# Side-chain swaps in a minibinder against a cupin protein

The target is a cupin domain-containing protein from an Acidimicrobiia bacterium, possibly just one domain of it.

Target sequence: MSEDRVQVVRGSAEPVPLPLIASGGEALAVVWPGVGSQHRSLHRLLLEPGGRTIDLQHPSESVYYVRAGSVTVTDGDDGAQHALVEGSMVHVDPSTAHRFEAGADGAEIVGGPCPPDPSIYESREV

Starting binder sequence: MSEEELQRLLEEIARALSRRTGREITAEEVRRTLLKNGGTIYDFGDFVVIFFRDDNIVIIVELN

In silico complex, binder last:
Amino acid sequence: MSEDRVQVVRGSAEPVPLPLIASGGEALAVVWPGVGSQHRSLHRLLLEPGGRTIDLQHPSESVYYVRAGSVTVTDGDDGAQHALVEGSMVHVDPSTAHRFEAGADGAEIVGGPCPPDPSIYESREV
Amino acid sequence: MSEEELQRLLEEIARALSRRTGREITAEEVRRTLLKNGGTIYDFGDFVVIFFRDDNIVIIVELN
């Protein structure tokens, strides 16, 4: 009945660092349960040239968007690699390990598991 | 979020979409599209991520 209301979720004013980077970058929790987002998480992965995430793996599917730059995503199950550019979207199946490595210009990726994976937030240091 | 704050956000989105497309897109058109398609706005400040009901359609709107 109340579908006549536009839904807005505001990202965190003070994004929380996440330990998701192996080298050359930072990961920030922006849309996550800490700001009331129970059904979706969207992190910012800010990668310098050649920057890399750790191996990421979540019980739910993940969706990512390349907002800037270029990145290679590696499927941890079969080693498949996909080159992605600004505007690319990636869907990662549940429980599928994956990692990102930025190209020569670096990259910004926005995305995460839906629903959120609470284990990401249990070990954060602020 | 107040209706006044929501209206301002919709106006920002509309301006950004108008710049990107070269069409005059209004805040009312944006609101109508979101309501019709079950859109949710995730506000990052300098951009928004919009997911529609089926989650197969995602739109990124740069607000700057």
């Amino acid at each position: 009945m109340s579908e006549d209301r536009v839904q807005v979720v505001r990202g965190s004013a003070e994004p929380v660092p996440l330990p998701l980077i192996a080298s050359g970058g930072e990961a920030l929790a922006v849309v996550w349960p800490g700001v009331g987002s129970q059904h979706r998480s969207l992190h910012r992965l800010l990668l310098e040239p050649g920057g890399r995430t750790i191996d990421l793996q979540h019980p739910s599917e993940s969706v990512y968007y390349v907002r800037a730059g270029s990145v290679t995503v590696t499927d941890g199950d079969d080693g498949a690699q996909h080159a992605l550019v600004e505007g690319s979207m990636v869907h990662v199946d549940p429980s599928t390990a994956h990692r990102f490595e930025a190209g020569a210009d670096g990259a910004e990726i926005v995305g995460g598991p839906c629903p959120p994976d609470p284990s990401i937030y249990e070990s954060r240091e602020v | 979020m107040s209706e006044e704050e929501l209206q301002r956000l919709l106006e920002e989105i509309a301006r950004a979409l108008s710049r990107r497309t070269g069409r005059e897109i209004t805040a009312e058109e944006v609101r109508r599209t979101l309501l019709k398609n079950g859109g949710t706005i995730y506000d990052f400040g300098d951009f928004v991520v919009i997911f529609f009901r089926d989650d197969n359609i995602v739109i990124i709107v740069e607000l700057n």

Nothing here is measured in the laboratory: all structures and changes in binding are computed predictions.

## 1. Ile41His and Asp43Gly

Predicted binding by the Ile41His/Asp43Gly variant falls far behind that of the starting design, which remains the current lead. Both positions lie in the binder's first strand. Ile41 makes backbone hydrogen bonds with target Gln7 and Val9 and rests against Val8, while Asp43 pairs with the backbone of target Val9 and Gly11. The variant cannot be placed reliably. A polar histidine and a flexible glycine may undermine this strand pairing.

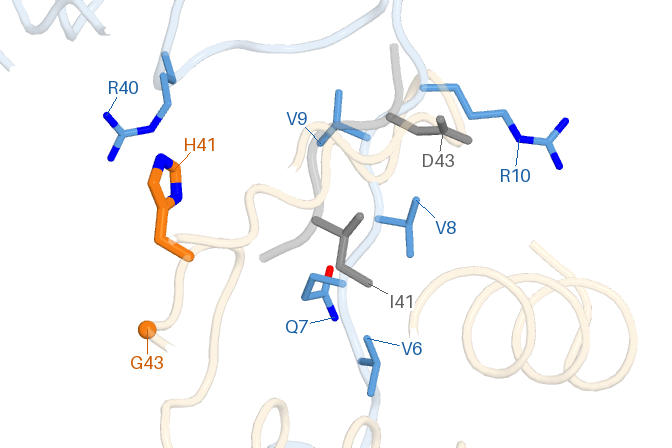
Ile41His and Asp43Gly, overlaid on the earlier pose near target Val6 to Arg10, with old side chains gray, new ones orange and target residues blue. Here and below, any dashes link polar atoms that lie close in one sampled model; the text goes by what most predictions agree on, which may be fewer bonds.

## 2. Leu34Glu, Phe47Ile and Ile60Val

Introduced into the binder, Leu34Glu, Phe47Ile and Ile60Val greatly compromise predicted affinity. In the current lead, Leu34 (second helix) touches target Val6, Phe47 (second strand) lies against target Arg67 and Val110, and Ile60 (third strand) meets target Tyr65. No dependable pose emerges, perhaps because one hydrophobic contact residue becomes charged while the others shrink.

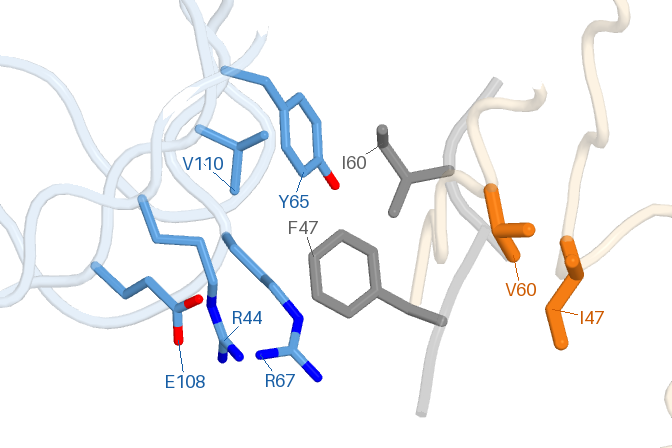
Ile60Val and Phe47Ile, overlaid on the earlier pose near target Tyr65, Arg67 and Val110.

## 3. Thr40Val, Tyr42Phe and Val58Pro

Summary for Thr40Val, Tyr42Phe and Val58Pro: a large predicted setback. In the first strand, Val40 keeps threonine's contact with target Gln7. Phe42, lacking tyrosine's hydroxyl, loses the hydrogen bond to target Arg40 and the contact with Val9. In a loop, Pro58 retains target Met89 and adds Val63, but binder Phe44 leaves target Arg44 and Val110. The losses around the first strand may outweigh that gain.

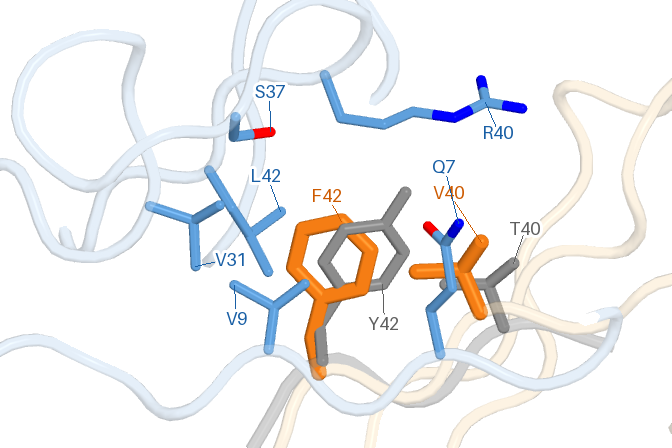
Tyr42Phe and Thr40Val with target Gln7, Val9, Val31, Arg40 and Leu42.

## 4. Phe47Leu and Ile60Leu

The Phe47Leu/Ile60Leu variant is predicted to bind far less well than the current lead. Its position is too uncertain to show whether the leucines still meet target Arg67, Val110 and Tyr65. Both swaps stay hydrophobic, so shape may matter: leucine lacks both the flat ring and the strand-favoring branch near the backbone.

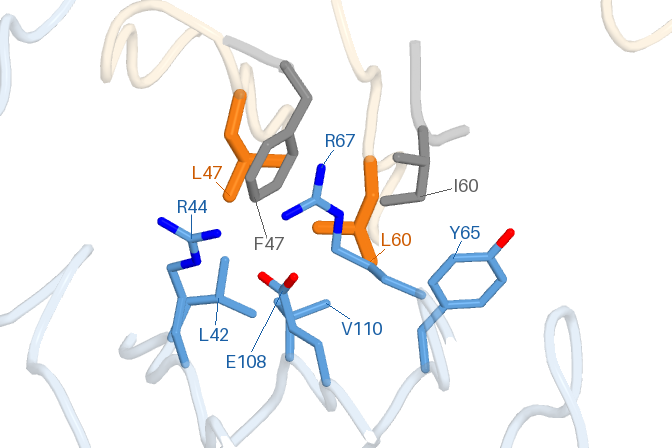
Phe47Leu and Ile60Leu with target Tyr65, Arg67 and Val110.

## 5. Tyr42Phe and Ile60Phe

Together, Tyr42Phe and Ile60Phe sharply lower predicted affinity. The swaps remove the hydroxyl beside target Arg40 and put a bulky ring where isoleucine meets target Tyr65. With no trustworthy pose, either could be responsible.

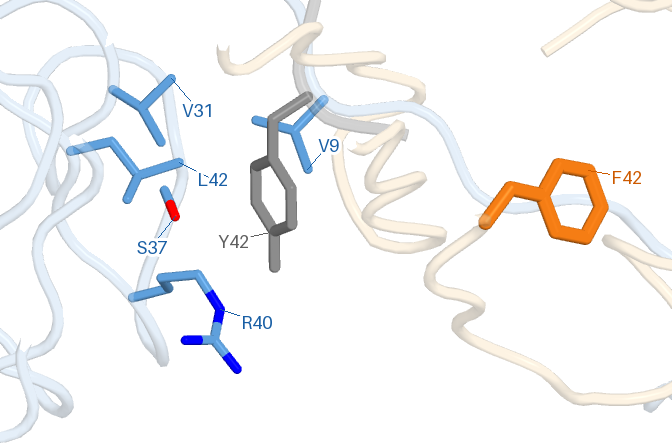
Tyr42Phe, overlaid on the earlier pose near target Val9, Val31, Arg40 and Leu42.

## 6. Met1Asp, Asp43Leu and Phe51Lys

For Met1Asp, Asp43Leu and Phe51Lys, the prediction is a major setback. The binder's N-terminal Met1 normally lies against target Val8 and Arg10, Asp43 joins the strand pairing, and Phe51 (second strand) covers target Arg40 and Leu42. The variant has no settled placement. Charges replace hydrophobic contacts, and Lys51 could be repelled by target Arg40.

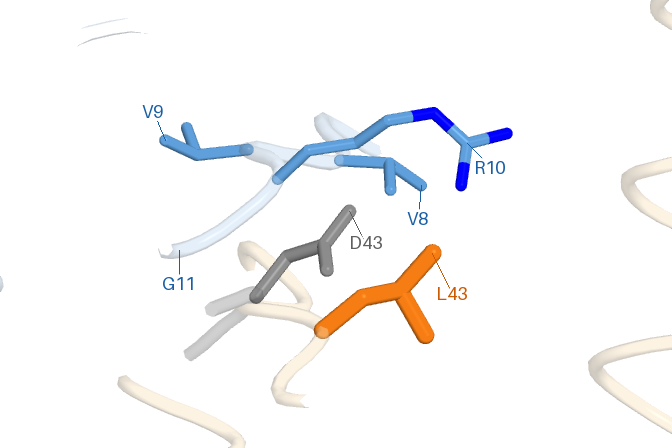
Asp43Leu with target Val8, Val9, Arg10 and Gly11.

## 7. Arg20Gln, Asp55Ser and Val58Pro

Predicted binding by the Arg20Gln/Asp55Ser/Val58Pro variant surpasses that of the current lead, and all three swaps carry forward. Position 20, in the first helix, has no lasting target contact either way. In the loop, Ser55 trades aspartate's salt bridge with target Arg40 for a backbone hydrogen bond, and Pro58 adds target Val63 to its Met89 contact.

Binder Asn56 now hydrogen-bonds to target Arg40 and Glu61, and binder Ile57 reaches target Met89. The loop seems better seated, perhaps stiffened by proline, although Val58Pro also appears in the weaker variant 3 and cannot be credited alone.

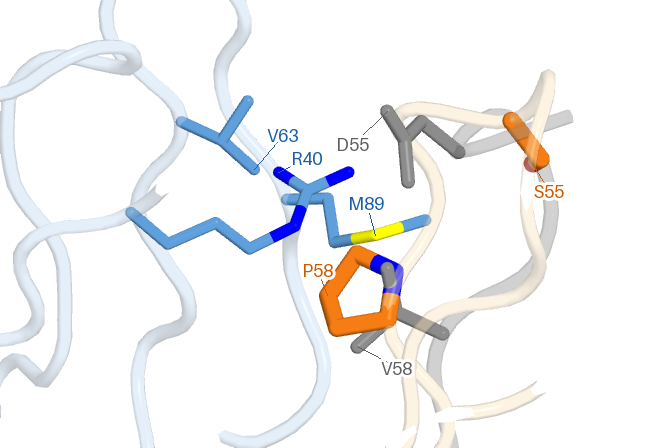
Val58Pro and Asp55Ser with target Arg40, Val63 and Met89.

## 8. Ile57Lys and Ile59Gln

Introduced into the binder, Ile57Lys and Ile59Gln improve predicted affinity, making this variant the current lead. The loop's Lys57 keeps isoleucine's contact with target Met89, plausibly through its long hydrocarbon stem. Position 59, in the third strand, makes no consistent target contact before or after, and binder Ser55 loses its hydrogen bond to target Arg40. These contacts do not explain the gain.

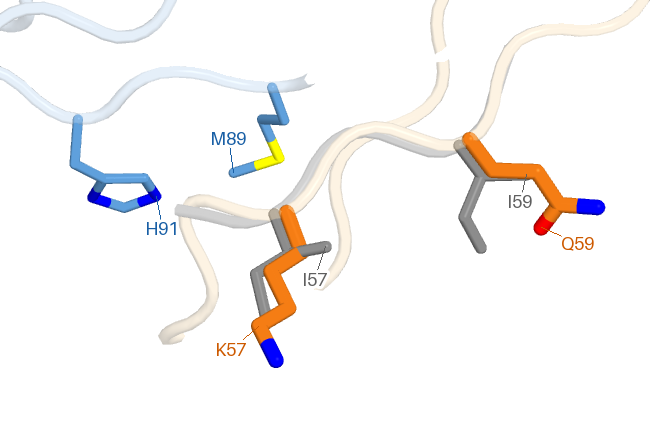
Ile57Lys and Ile59Gln with target Met89 and His91.

## 9. Phe51Leu and Pro58Leu

Summary for Phe51Leu and Pro58Leu: a large computed loss. Leu51 still touches target Arg40 but no longer reaches Leu42. Leu58 keeps target Val63 and exchanges Met89 for Tyr64 and Tyr65. Farther away, binder Met1 and Glu5 both lose target Arg10, suggesting that the altered shapes shift the binder's seating.

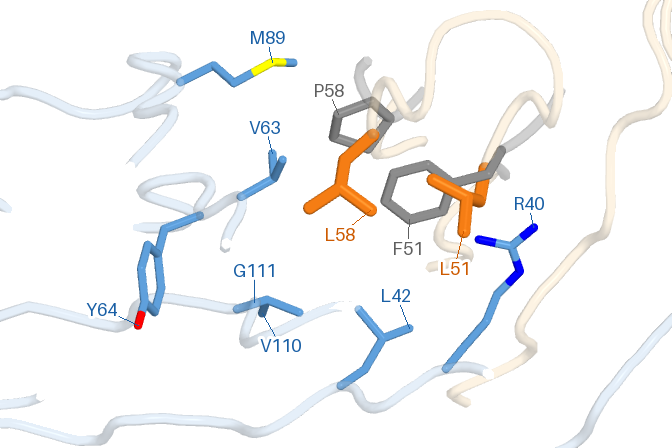
Pro58Leu and Phe51Leu with target Arg40, Leu42, Val63, Tyr64 and Met89.

## 10. Met1Ala, Ile60Lys and Glu62Asp

Modelled binding by the Met1Ala/Ile60Lys/Glu62Asp variant trails the current lead badly. Ala1 gives up methionine's contacts with target Val8 and Arg10 and its backbone hydrogen bond to Arg5. In the third strand, Lys60 still meets target Tyr65 and Asp62 preserves the salt bridge to Arg67, but binder Val49 loses target Leu42. Reduced hydrophobic coverage is a plausible cause.

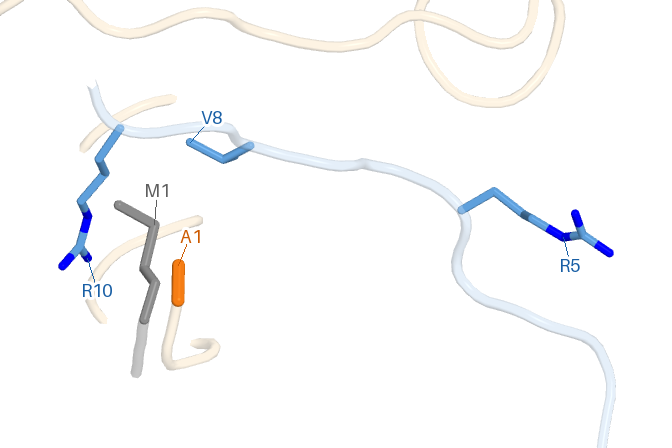
Met1Ala with target Arg5, Val8 and Arg10.

## 11. Tyr42Phe and Phe47Ile

With Tyr42Phe and Phe47Ile, expected affinity is severely compromised. Phe42 keeps target Val9 and Val31 but loses Arg40 and Leu42, while Ile47 keeps target Arg67 but loses Val110. Binder Asp46 gains a salt bridge to target Arg44, apparently too little to compensate. Tyr42 has no hydrogen bond to target Arg40 in the current lead, so that bond cannot explain this loss.

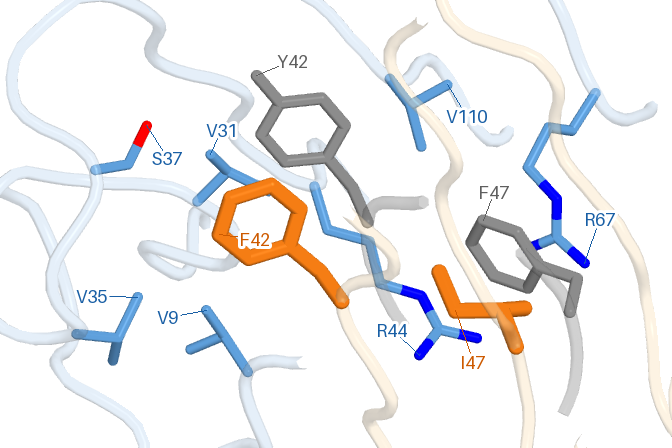
Tyr42Phe and Phe47Ile with target Val9, Val31, Arg67 and Val110.

## 12. Glu3Lys, Leu34Lys and Leu35Asn

For Glu3Lys, Leu34Lys and Leu35Asn, the forecast is a steep decline. Glu3, in the first helix, only grazes target Arg5, whereas the second helix's leucines cover target Val6, with Leu35 also meeting Asp4 and Arg5. None of the replacements holds a contact, and the binder adopts a different pose. The leucines probably help anchor the target's N-terminal segment.

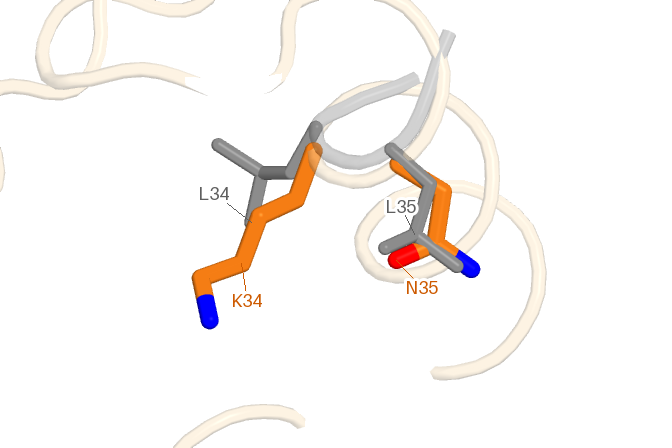
Leu35Asn and Leu34Lys, with the old binder overlaid on the new pose and no target residue near enough to draw.

## 13. Gln20Glu and Lys57Ile

Predicted binding by the Gln20Glu/Lys57Ile variant resembles that of the current lead, which stays in place. Position 20 still has no stable target contact, and Ile57 only brushes target Met89, which lysine contacts more fully. Lys57 therefore seems dispensable, hinting that Gln59 contributes to the gain in variant 8, though neither swap is tested alone.

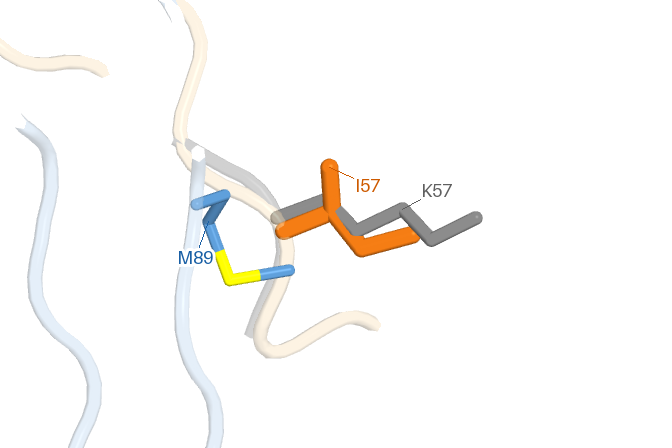
Lys57Ile with target Met89.

## 14. Thr40Ser and Phe44Trp

Introducing Thr40Ser and Phe44Trp greatly weakens predicted affinity. Ser40 scarcely reaches target Gln7. Phe44, in the loop after the first strand, nestles among target Val30, Val31, Leu42, Arg44 and Val110. Tryptophan keeps Val30 and Arg44 and adds Gly11, but loses the rest, suggesting that it is too large for this site. New backbone hydrogen bonds form to target Arg40, while binder Met1 and Glu5 lose target Arg10.

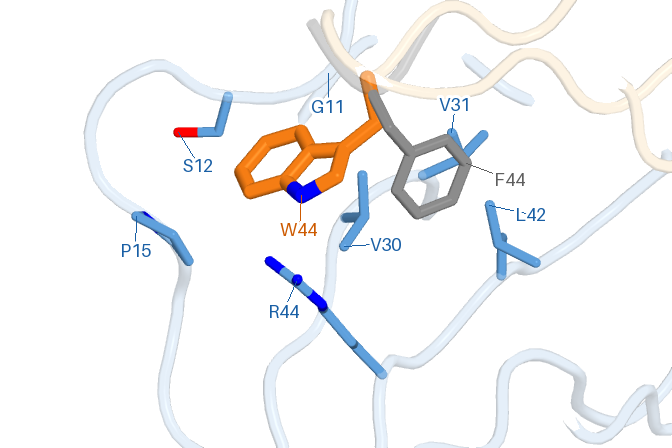
Phe44Trp with target Gly11, Val30, Val31, Leu42 and Arg44.

## 15. Leu35Lys, Phe51Arg and Ile60Phe

Summary for Leu35Lys, Phe51Arg and Ile60Phe: a severe predicted setback. Lys35 keeps target Asp4 and Val6 but loses Arg5. Arg51 loses target Leu42 and brings positive charge close to target Arg40, which is probably unfavorable. Phe60 adds target Val110 to its Tyr65 contact, and binder Asp46 gains salt bridges to target Arg44 and Arg67, without rescuing the variant.

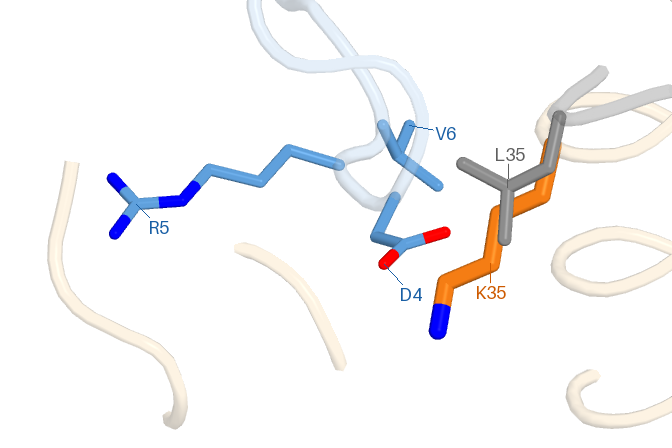
Leu35Lys with target Asp4, Arg5 and Val6.

## 16. Glu5Tyr and Tyr42Gln

Computed binding by the Glu5Tyr/Tyr42Gln variant lags far behind the current lead. In the first helix, Tyr5 lies against target Val8 and Arg10 but cannot make glutamate's salt bridge to Arg10, and binder Met1 loses that arginine too. Gln42 retains target Val31 and Leu42 but drops Val9 and Arg40, presumably lacking the ring's breadth.

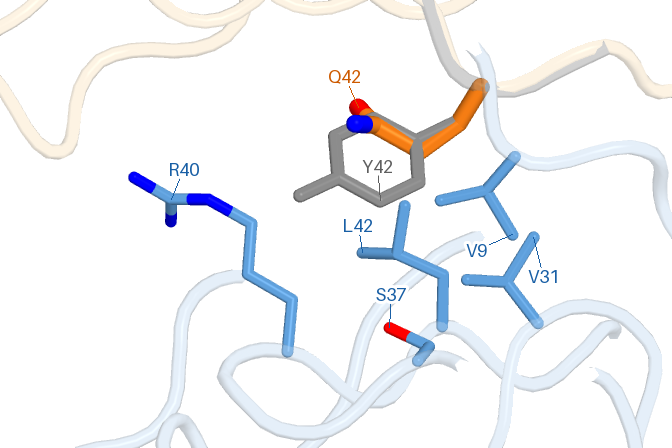
Tyr42Gln with target Val9, Val31, Arg40 and Leu42.

## 17. Arg31Glu, Tyr42Asn and Glu62Gln

Placed in the binder, Arg31Glu, Tyr42Asn and Glu62Gln cut predicted affinity heavily. In the second helix, Glu31 meets target Val6 more fully than arginine does. Asn42, like glutamine, misses target Val9 and Arg40, and neutral Gln62 reduces the salt bridge with target Arg67 to a hydrogen bond. Either loss could contribute.

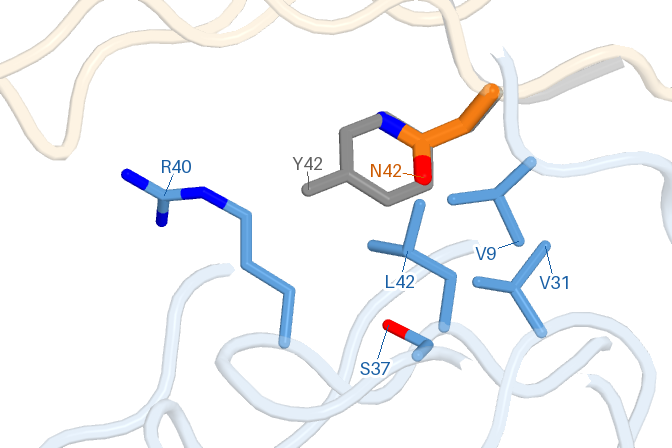
Tyr42Asn with target Val9, Val31, Arg40 and Leu42.

## 18. Thr40Asn, Phe44Ile and Asn56Thr

For Thr40Asn, Phe44Ile and Asn56Thr, the model predicts a large setback. Asn40 only skims target Gln7, and Ile44 keeps just Val30 from phenylalanine's site. Thr56 forfeits the hydrogen bonds to target Arg40 and Glu61 and the contact with Val63, merely brushing Met89. Since isoleucine and tryptophan both lose target Val31, Leu42 and Val110, position 44 appears to need phenylalanine's particular shape.

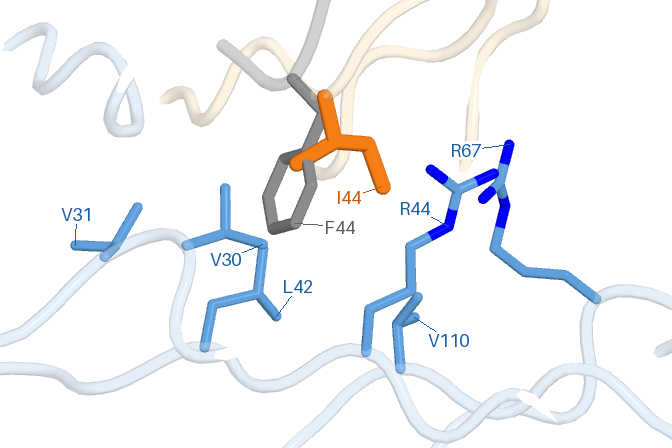
Phe44Ile with target Val30, Val31, Leu42, Arg44 and Val110.

## 19. Leu9Ile and Lys57Arg

Predicted binding by the Leu9Ile/Lys57Arg variant falls well short of the current lead, by a large margin. Ile9, in the first helix, still touches target Val8, and Arg57 still touches target Met89. Binder Met1 loses its hydrogen bond to target Arg5, and binder Ile41 loses target Val6. Isoleucine may suit the helix less well, but the contacts hardly explain so large a drop.

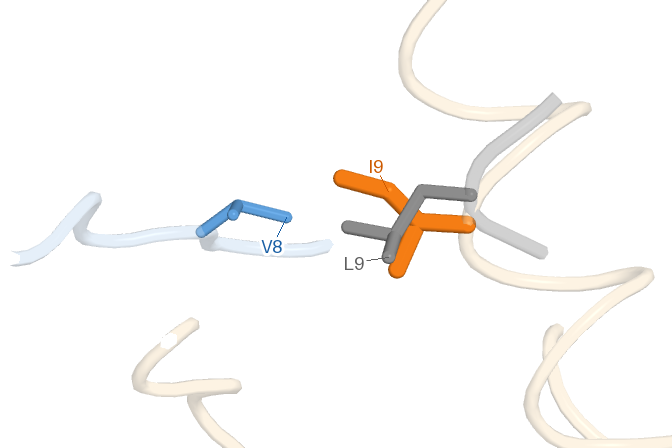
Leu9Ile with target Val8.

## What this target wants from a binder

The best design is variant 8, carrying Arg20Gln, Asp55Ser, Ile57Lys, Val58Pro and Ile59Gln. It has a confidently modelled interface and is predicted to bind far better than the start.

Final binder sequence: MSEEELQRLLEEIARALSRQTGREITAEEVRRTLLKNGGTIYDFGDFVVIFFRDSNKPQIVELN

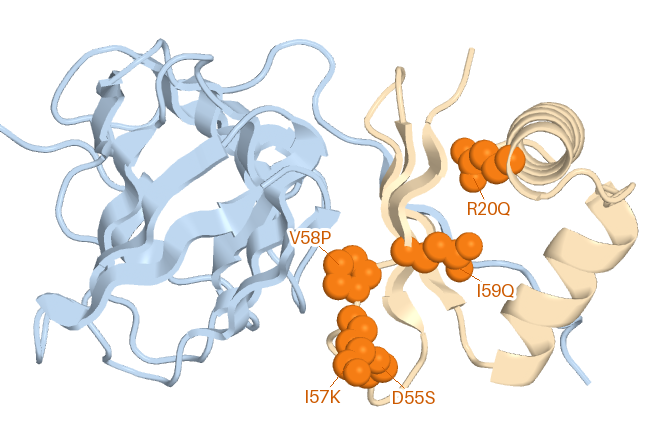
The final complex, with the target pale blue, the binder pale orange and side chains that differ from the start as orange spheres.

Because swaps always come in groups, preferences at single positions are inferences. The predictions favor a binder strand that pairs through Ile41 and Asp43 with the backbone of target Gln7, Val9 and Gly11. Alongside it, hydrophobic Met1, Leu6, Leu9, Leu34 and Leu35 cover target Val6 and Val8.

They also favor keeping the binder's aromatic rings: Tyr42 across target Val9, Val31, Arg40 and Leu42, Phe44 among target Val30, Val31, Leu42 and Val110, Phe47 against target Arg67 and Val110, and Phe51 over target Arg40 and Leu42. Binder Ile60 suits target Tyr65, while acidic Glu5 and Glu62 complement target Arg10 and Arg67.

The predicted gains come with changes in and beside the binder's loop at positions 55 to 58, where Asn56 hydrogen-bonds to target Arg40 and Glu61, and Pro58 rests on target Val63 and Met89. Positions 20 and 57 appear to allow some variation.

The predictions disfavor resizing the aromatic rings, placing polar side chains at the hydrophobic anchors, putting glycine in the pairing strand and bringing positive charge near target Arg40.